The target is a bacterial DUF2087 domain-containing protein.

Target sequence: MTAENQLVEESDTRFIKGYFREGPNGPLAFFPTKEKKRLAILRRLINRFDPQRTYTEKEVNEILAETFPDYAILRRNLVEYGFLDRYADGSCYWVKC

Starting minibinder sequence: HPELRRLFRELRRLKREAEKLEAIYFALDALEKAGKLSEEGKRRKAAVTRELRRLRRRIDKIEYAIRRIARELRRRYGGEGAQAIIAAAAQ

This is the structural model for those sequences.
């Protein structure tokens, strides 16, 4: 378990270093075409959200815009891959557990 | 479905173009990590990054259009019928 977790974390770190050149909490250079790379980025991005609260779409956009100017792409992928959930009308977002 | 076939063809083309630019980005990034990237190289890396962002937006628009058509096909023909049409168009 511990050794397996270290290998996963090292793999994700290797993939995302080139995408987050200013560090893991900094801006994203571009959003890649390959799913494995997108998932690694999204797993890092979800940590910017507090699992204990809900967000409006504007608040989600503001958090993601600090990372990437085309924040709507990130928001859609976070929902599609099950990291964030929302009501159908987009009125409220939350971290999906 | 000729529109869906056109969208898949364009999507493949853009993804291949993006993959080429991603390879260039990482080659330039490796030079930068090694302290071997000139000022011209840094400008080229920035230009490649801007083009990758532009391509991502175009790809996203096409993927959205495909998802819209897929939803309508499911509504009209059911899940199995829609999947058959989509799979045929994706070739």

All structures and binding outcomes described here are computational predictions, and none comes from an assay.

We begin with E22M. In the starting design, our baseline, E22 on the binder's first helix rests against target residues F30 and P32 and hydrogen-bonds to both the backbone and side chain of T33. The predicted consequence for complex formation is a large loss. The variant cannot be placed reliably on the target, so there are no new contacts to read. Methionine has similar reach but no carboxylate, which suggests that nonpolar contact cannot replace the polar anchoring to this loop.

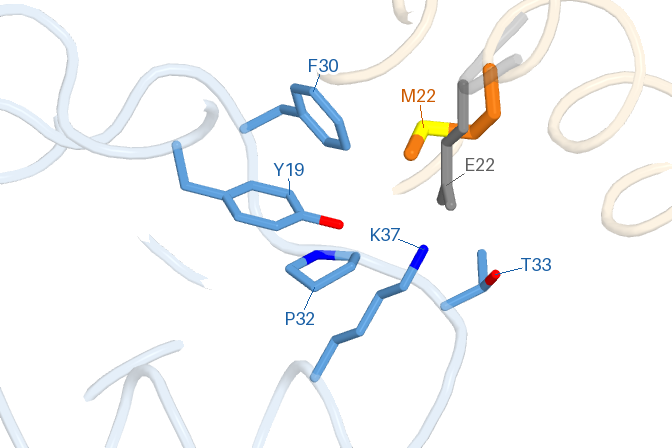
E22M overlaid on the baseline's pose near target Y19, F30, P32, T33 and K37, with the old side chain gray, the new one orange and target residues blue. Throughout, dashed lines are the polar contacts of just the one model drawn; the text counts only contacts that most of the models share.

E22Q edits the same glutamate, which lies against the target's F30, P32 and T33. In this variant, predicted recognition of the target is much poorer, and again no dependable binding arrangement emerges. Glutamine keeps nearly the same shape and can still form hydrogen bonds, so the negative charge itself probably matters. The target's positively charged K37 is nearby.

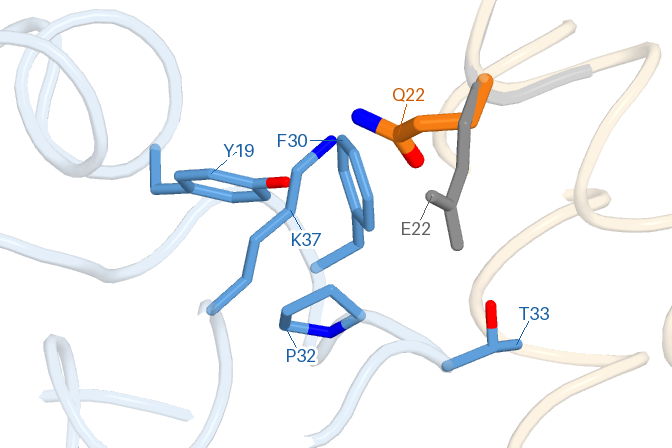
E22Q overlaid on the baseline's pose, with target Y19, F30, P32, T33 and K37.

R53K takes us to the binder's second helix, where R53 hydrogen-bonds to the backbone of target L28 and A29 and lies against F30 and F68. The variant is predicted to underperform the baseline by a wide margin, and its position on the target is uncertain. Lysine preserves the charge, but it probably cannot reproduce the way arginine's flat guanidinium group spans neighboring backbone carbonyls while resting on aromatic rings.

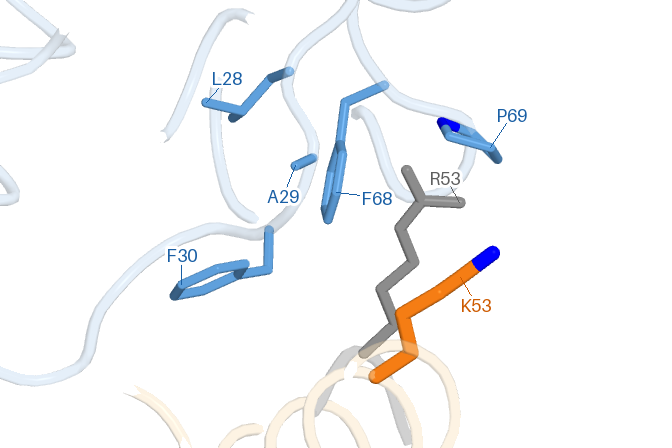
R53K with target L28, A29, F30, F68 and P69.

E32Q removes the charge from a first-helix glutamate that forms a salt bridge with target R21. The computed effect on complex formation is negligible, and the baseline stays. Q32 only grazes R21, while binder K15 picks up a contact with target T33. The salt bridge appears dispensable, perhaps because binder D29 also pairs with R21.

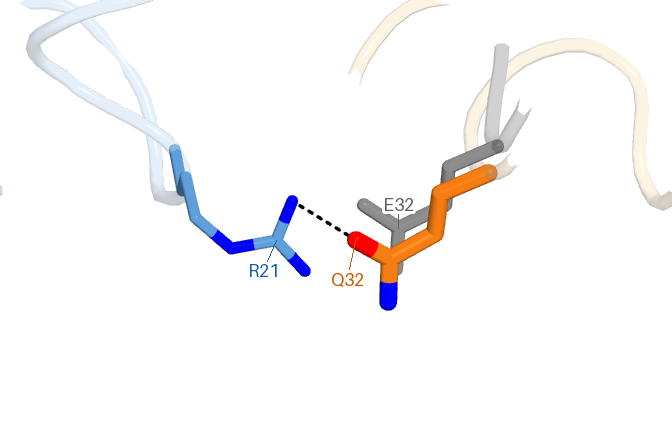
E32Q beside target R21.

F26P replaces a first-helix ring that sits against target G18, Y19 and F30. In this variant, modelled recognition is far weaker, with no trustworthy placement of the binder. Proline takes away the aromatic surface and also lacks the backbone NH that a helix needs. Either could account for the loss, and this edit cannot separate them.

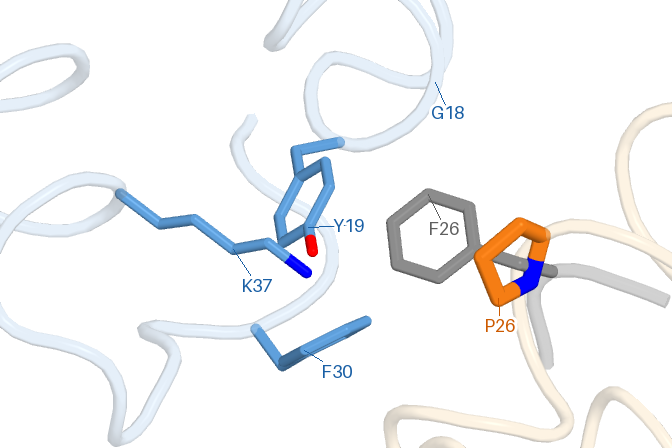
F26P with target G18, Y19, F30 and K37.

Y25F removes just a hydroxyl. On the first helix, Y25 hydrogen-bonds to the backbone of target G18 and contacts G18, A29 and F30. Set against the baseline, the variant is predicted to underperform, though less severely than F26P. The geometry of its complex is unresolved. Since the ring is retained, the likely cause is the missing hydroxyl and its bond to the target backbone.

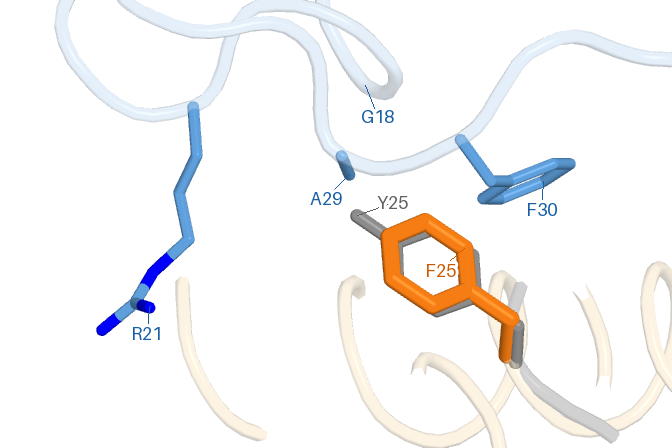
Y25F with target G18, R21, A29 and F30.

E32R reverses the charge of the binder glutamate that pairs with target R21. The predicted consequence for complex formation is no real difference. R32 makes no lasting contact with the target. Elsewhere on the binder, K15 and E19 come against target T33, and R53 replaces K45 as a like-charged neighbor of R21. Taken with E32Q, this suggests that position 32 is peripheral, with room for a side chain to turn away into solvent.

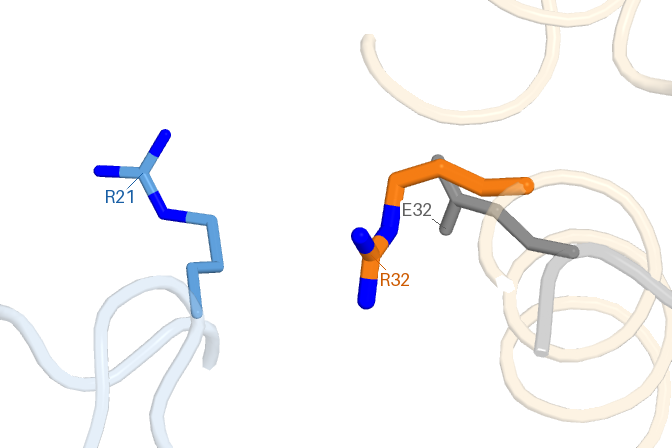
E32R beside target R21.

E22S puts a short polar side chain in place of the binder glutamate that contacts target F30 and P32 and bonds to T33. Predicted recognition in this variant is much poorer, and the binder has no well-defined placement. Serine lacks both the reach and the charge of glutamate. What methionine, glutamine and serine have in common is the absence of a carboxylate, making that the simplest explanation for their results.

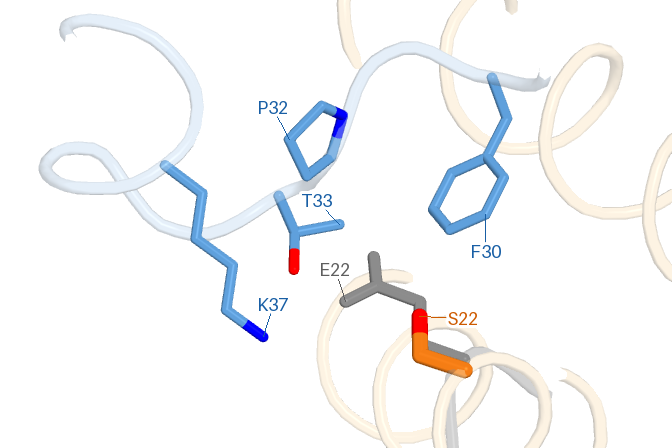
E22S overlaid on the baseline's pose, with target F30, P32, T33 and K37.

E51Q neutralizes a second-helix residue that has no persistent contact with the target. The variant is predicted to match the baseline, which we retain. Q51 stays clear of the target too, so this charge seems to contribute little to the interface.

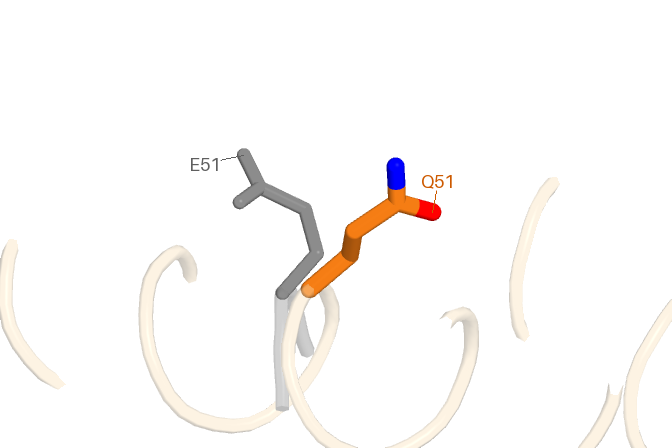
E51Q on the binder, with no target residue close enough to draw.

R56M changes a second-helix arginine that touches target F31, hydrogen-bonds to the backbone of P32 and sits near the like charge of R38. The predicted consequence for complex formation is a large gain, and this variant becomes the baseline. M56 nestles against target F31, P32, T33 and I73. Binder E63 now forms a salt bridge with R38, and binder K15 touches T33. Binder E22 gives up its hydrogen bond to the T33 side chain and gains a salt bridge with K37.

The likely reason is that a flexible, nonpolar side chain suits this largely hydrophobic patch while relieving the repulsion from R38. Notice that an interface can give up hydrogen bonds and still come out ahead in the prediction.

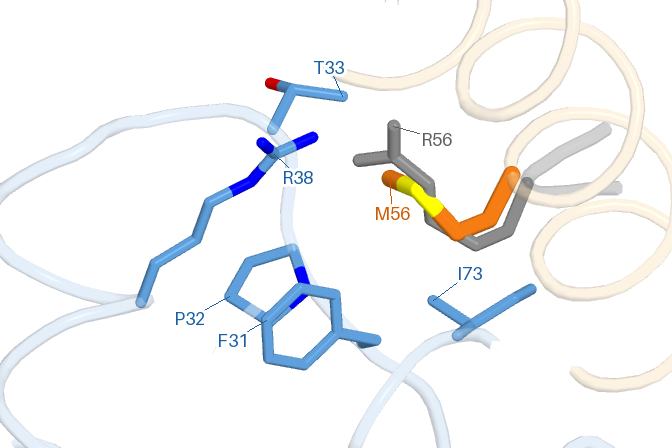
R56M with target F31, P32, T33, R38 and I73.

A47S adds a hydroxyl to a second-helix alanine that does not engage the target. In this variant, computed recognition is intact but no better, so the baseline remains the R56M design. S47 finds no partner on the target, and a small polar group is presumably easy to accommodate here.

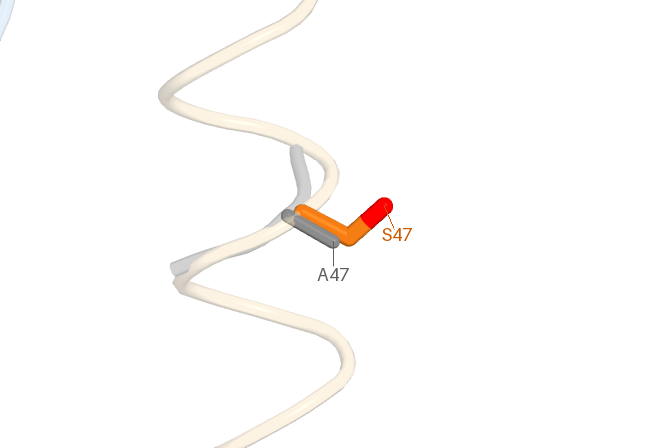
A47S on the binder, with no target residue in range.

D29E lengthens a first-helix aspartate that lies against target R21 and forms a salt bridge with it. Its predicted standing is level with the baseline, and the edit is not kept. E29 preserves both interactions. The long, flexible arginine can probably meet a carboxylate at either distance.

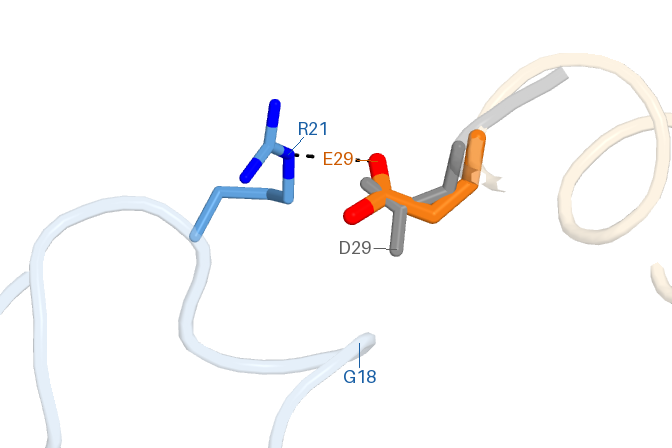
D29E with target G18 and R21.

L31M exchanges one nonpolar side chain for another at a first-helix position with no regular target contact. The modelled effect on complex formation is essentially nil. M31 also remains out of contact, and since both residues suit a helix, there is little reason to expect the binding face to change.

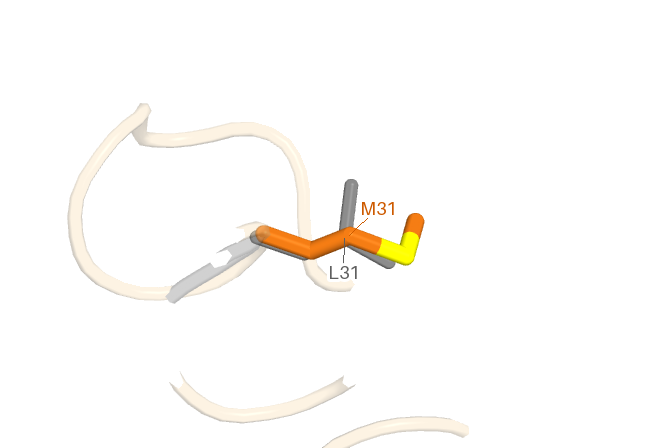
L31M on the binder, with no target residue nearby.

A18F enlarges a first-helix alanine that only brushes target T33. In this variant, predicted recognition is better, and the edit joins R56M in the baseline. F18 lies against target F30, P32 and T33, and neighboring binder E19 gains a salt bridge with K34. The ring probably covers loop surface that alanine leaves exposed. Aromatic rings sit well against both proline and phenylalanine, so the chemistry fits this site.

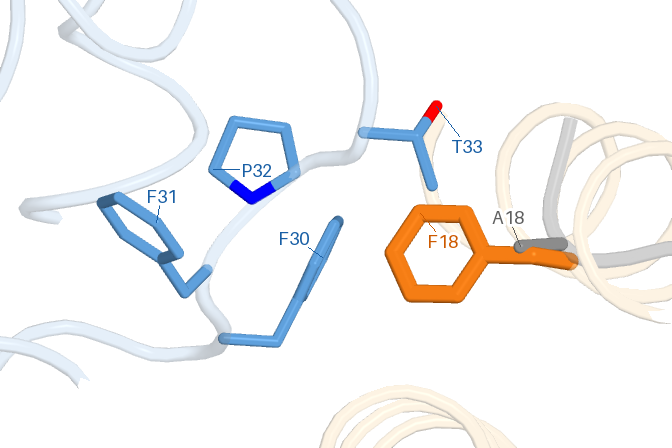
A18F with target F30, F31, P32 and T33.

A70E introduces a negative charge on the second helix, where the alanine makes no sustained target contact. The variant is predicted to match the baseline and is set aside. E70 forms no steady interaction either. Although the target has several basic residues, an added acid seems to offer little without a partner in reach.

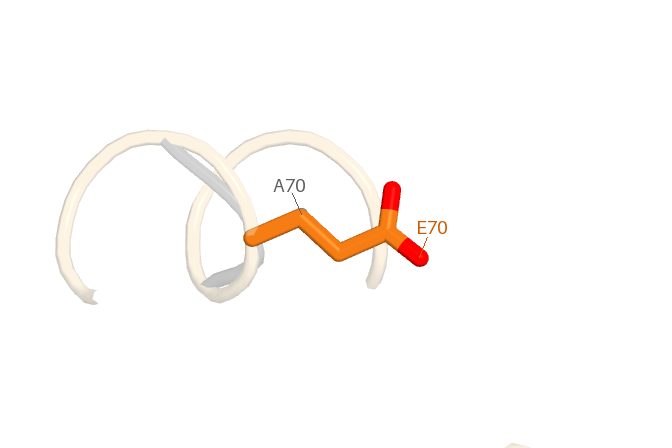
A70E on the binder, with no target residue close enough to show.

F18W enlarges the binder ring that now rests on target F30, P32 and T33. The predicted consequence for complex formation is a large loss, so F18 stays. W18 keeps those contacts and adds F31. However, binder M56 loses touch with target P32 and T33 and gains F68 and D70, and the salt bridge from binder E19 to K34 disappears. The bulkier indole probably crowds the loop and disturbs its fit with M56. Alanine, phenylalanine and tryptophan together suggest a preferred size: touching more of the target need not help if neighboring contacts suffer.

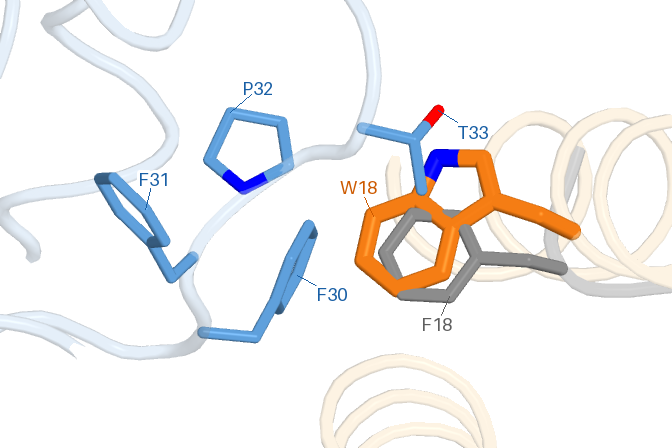
F18W with target F30, F31, P32 and T33.

A84E places a glutamate on the binder's third helix, at an alanine that has no stable contact with the target. Computed recognition in this variant is about the same, and the baseline holds. E84 makes no contact either, consistent with a helix that supports the fold while the other two form the binding face.

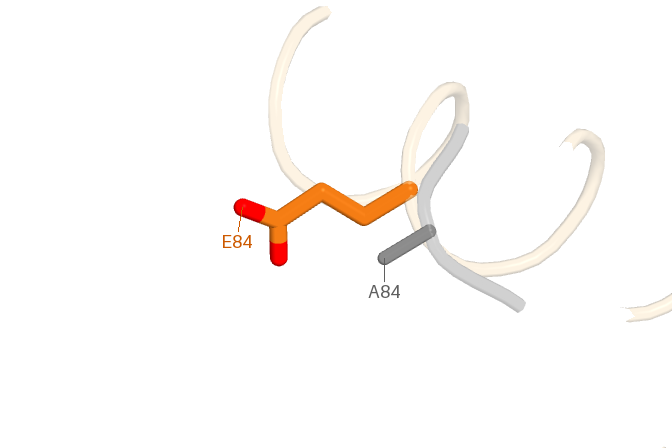
A84E on the binder, with no target residue in range.

V48I adds a methyl group to a second-helix valine that does not consistently touch the target. The variant is predicted to perform on a par with the baseline and is not adopted. I48 stays off the target, but binder Y25 loses its hydrogen bond to the G18 backbone. This tempers our reading of Y25F: the hydroxyl appears useful, yet that particular bond may not be essential in the current baseline. The contacts do not settle the matter.

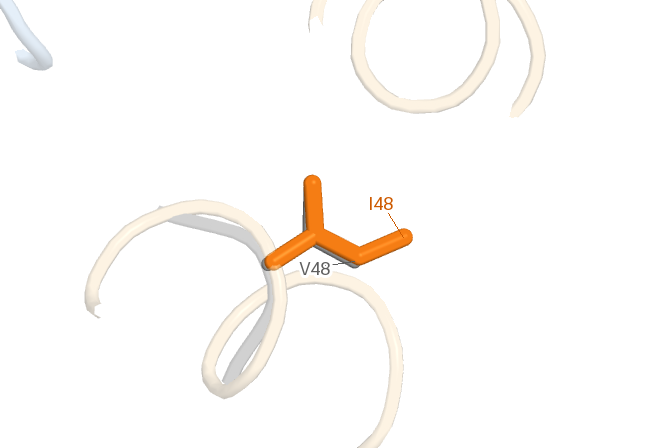
V48I on the binder, with no target residue nearby.

R44Y replaces a second-helix arginine, which has no lasting target contact, with an uncharged aromatic residue. The predicted consequence for complex formation is no appreciable difference, so the baseline is unchanged. Y44 does not engage the target. Around target R21, binder D29 loses its salt bridge, and binder R53 takes the place of K45 as a nearby positive charge. As with the edits at position 32, the pairings around R21 seem able to shift at little cost.

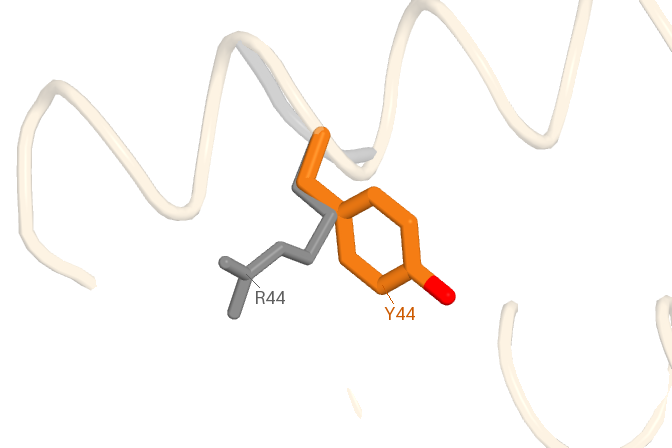
R44Y on the binder, with no target residue close enough to draw.

The best design overall is A18F+R56M. It is predicted to bind far better than the starting design, and its interface is modelled with confidence.

Final sequence: HPELRRLFRELRRLKREFEKLEAIYFALDALEKAGKLSEEGKRRKAAVTRELRRLMRRIDKIEYAIRRIARELRRRYGGEGAQAIIAAAAQ

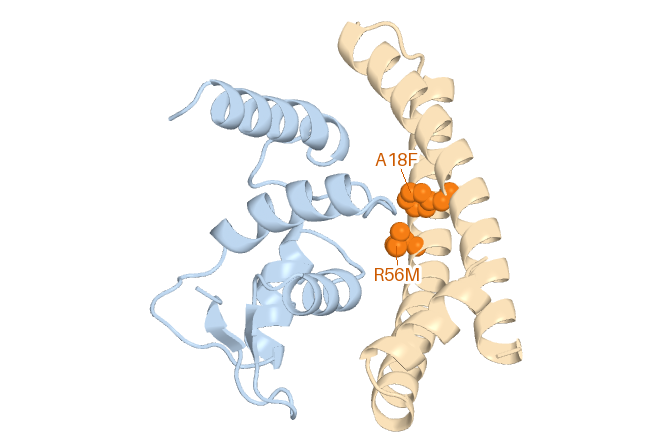
The whole final complex, with the target pale blue, the binder pale orange and the side chains that differ from the start as orange spheres.

What does this target want from a binder? The predictions favor a close fit around its loop from L28 to K34, with F30 at the center. At binder position 56 they favor nonpolar methionine over arginine, against target F31, P32 and T33. At position 18 they favor phenylalanine, large enough to cover F30, P32 and T33 without the bulk of tryptophan. Binder Y25, F26 and L52 also surround target F30. Tyrosine is preferred to phenylalanine at 25, and F26 is worth keeping, although only proline is compared with it.

The predictions also favor specific charged anchors. Binder position 22 calls for glutamate, which in the final model pairs with target K37 and hydrogen-bonds to Y19. Position 53 calls for arginine, bonded to the backbone of target L28 and A29. Further salt bridges link binder E19, R57, D60, E63 and R67 to target K34, D70, R76, R38 and E80, respectively, though their individual value is untested. The edge near target R21 is forgiving, and the edits tried away from the interface make little predicted difference.

The changes to avoid, on these predictions, are removing the carboxylate at binder position 22, substituting lysine at 53, dropping the hydroxyl at 25, putting proline at 26, overfilling position 18 and leaving a positive charge at 56 beside the target's R38.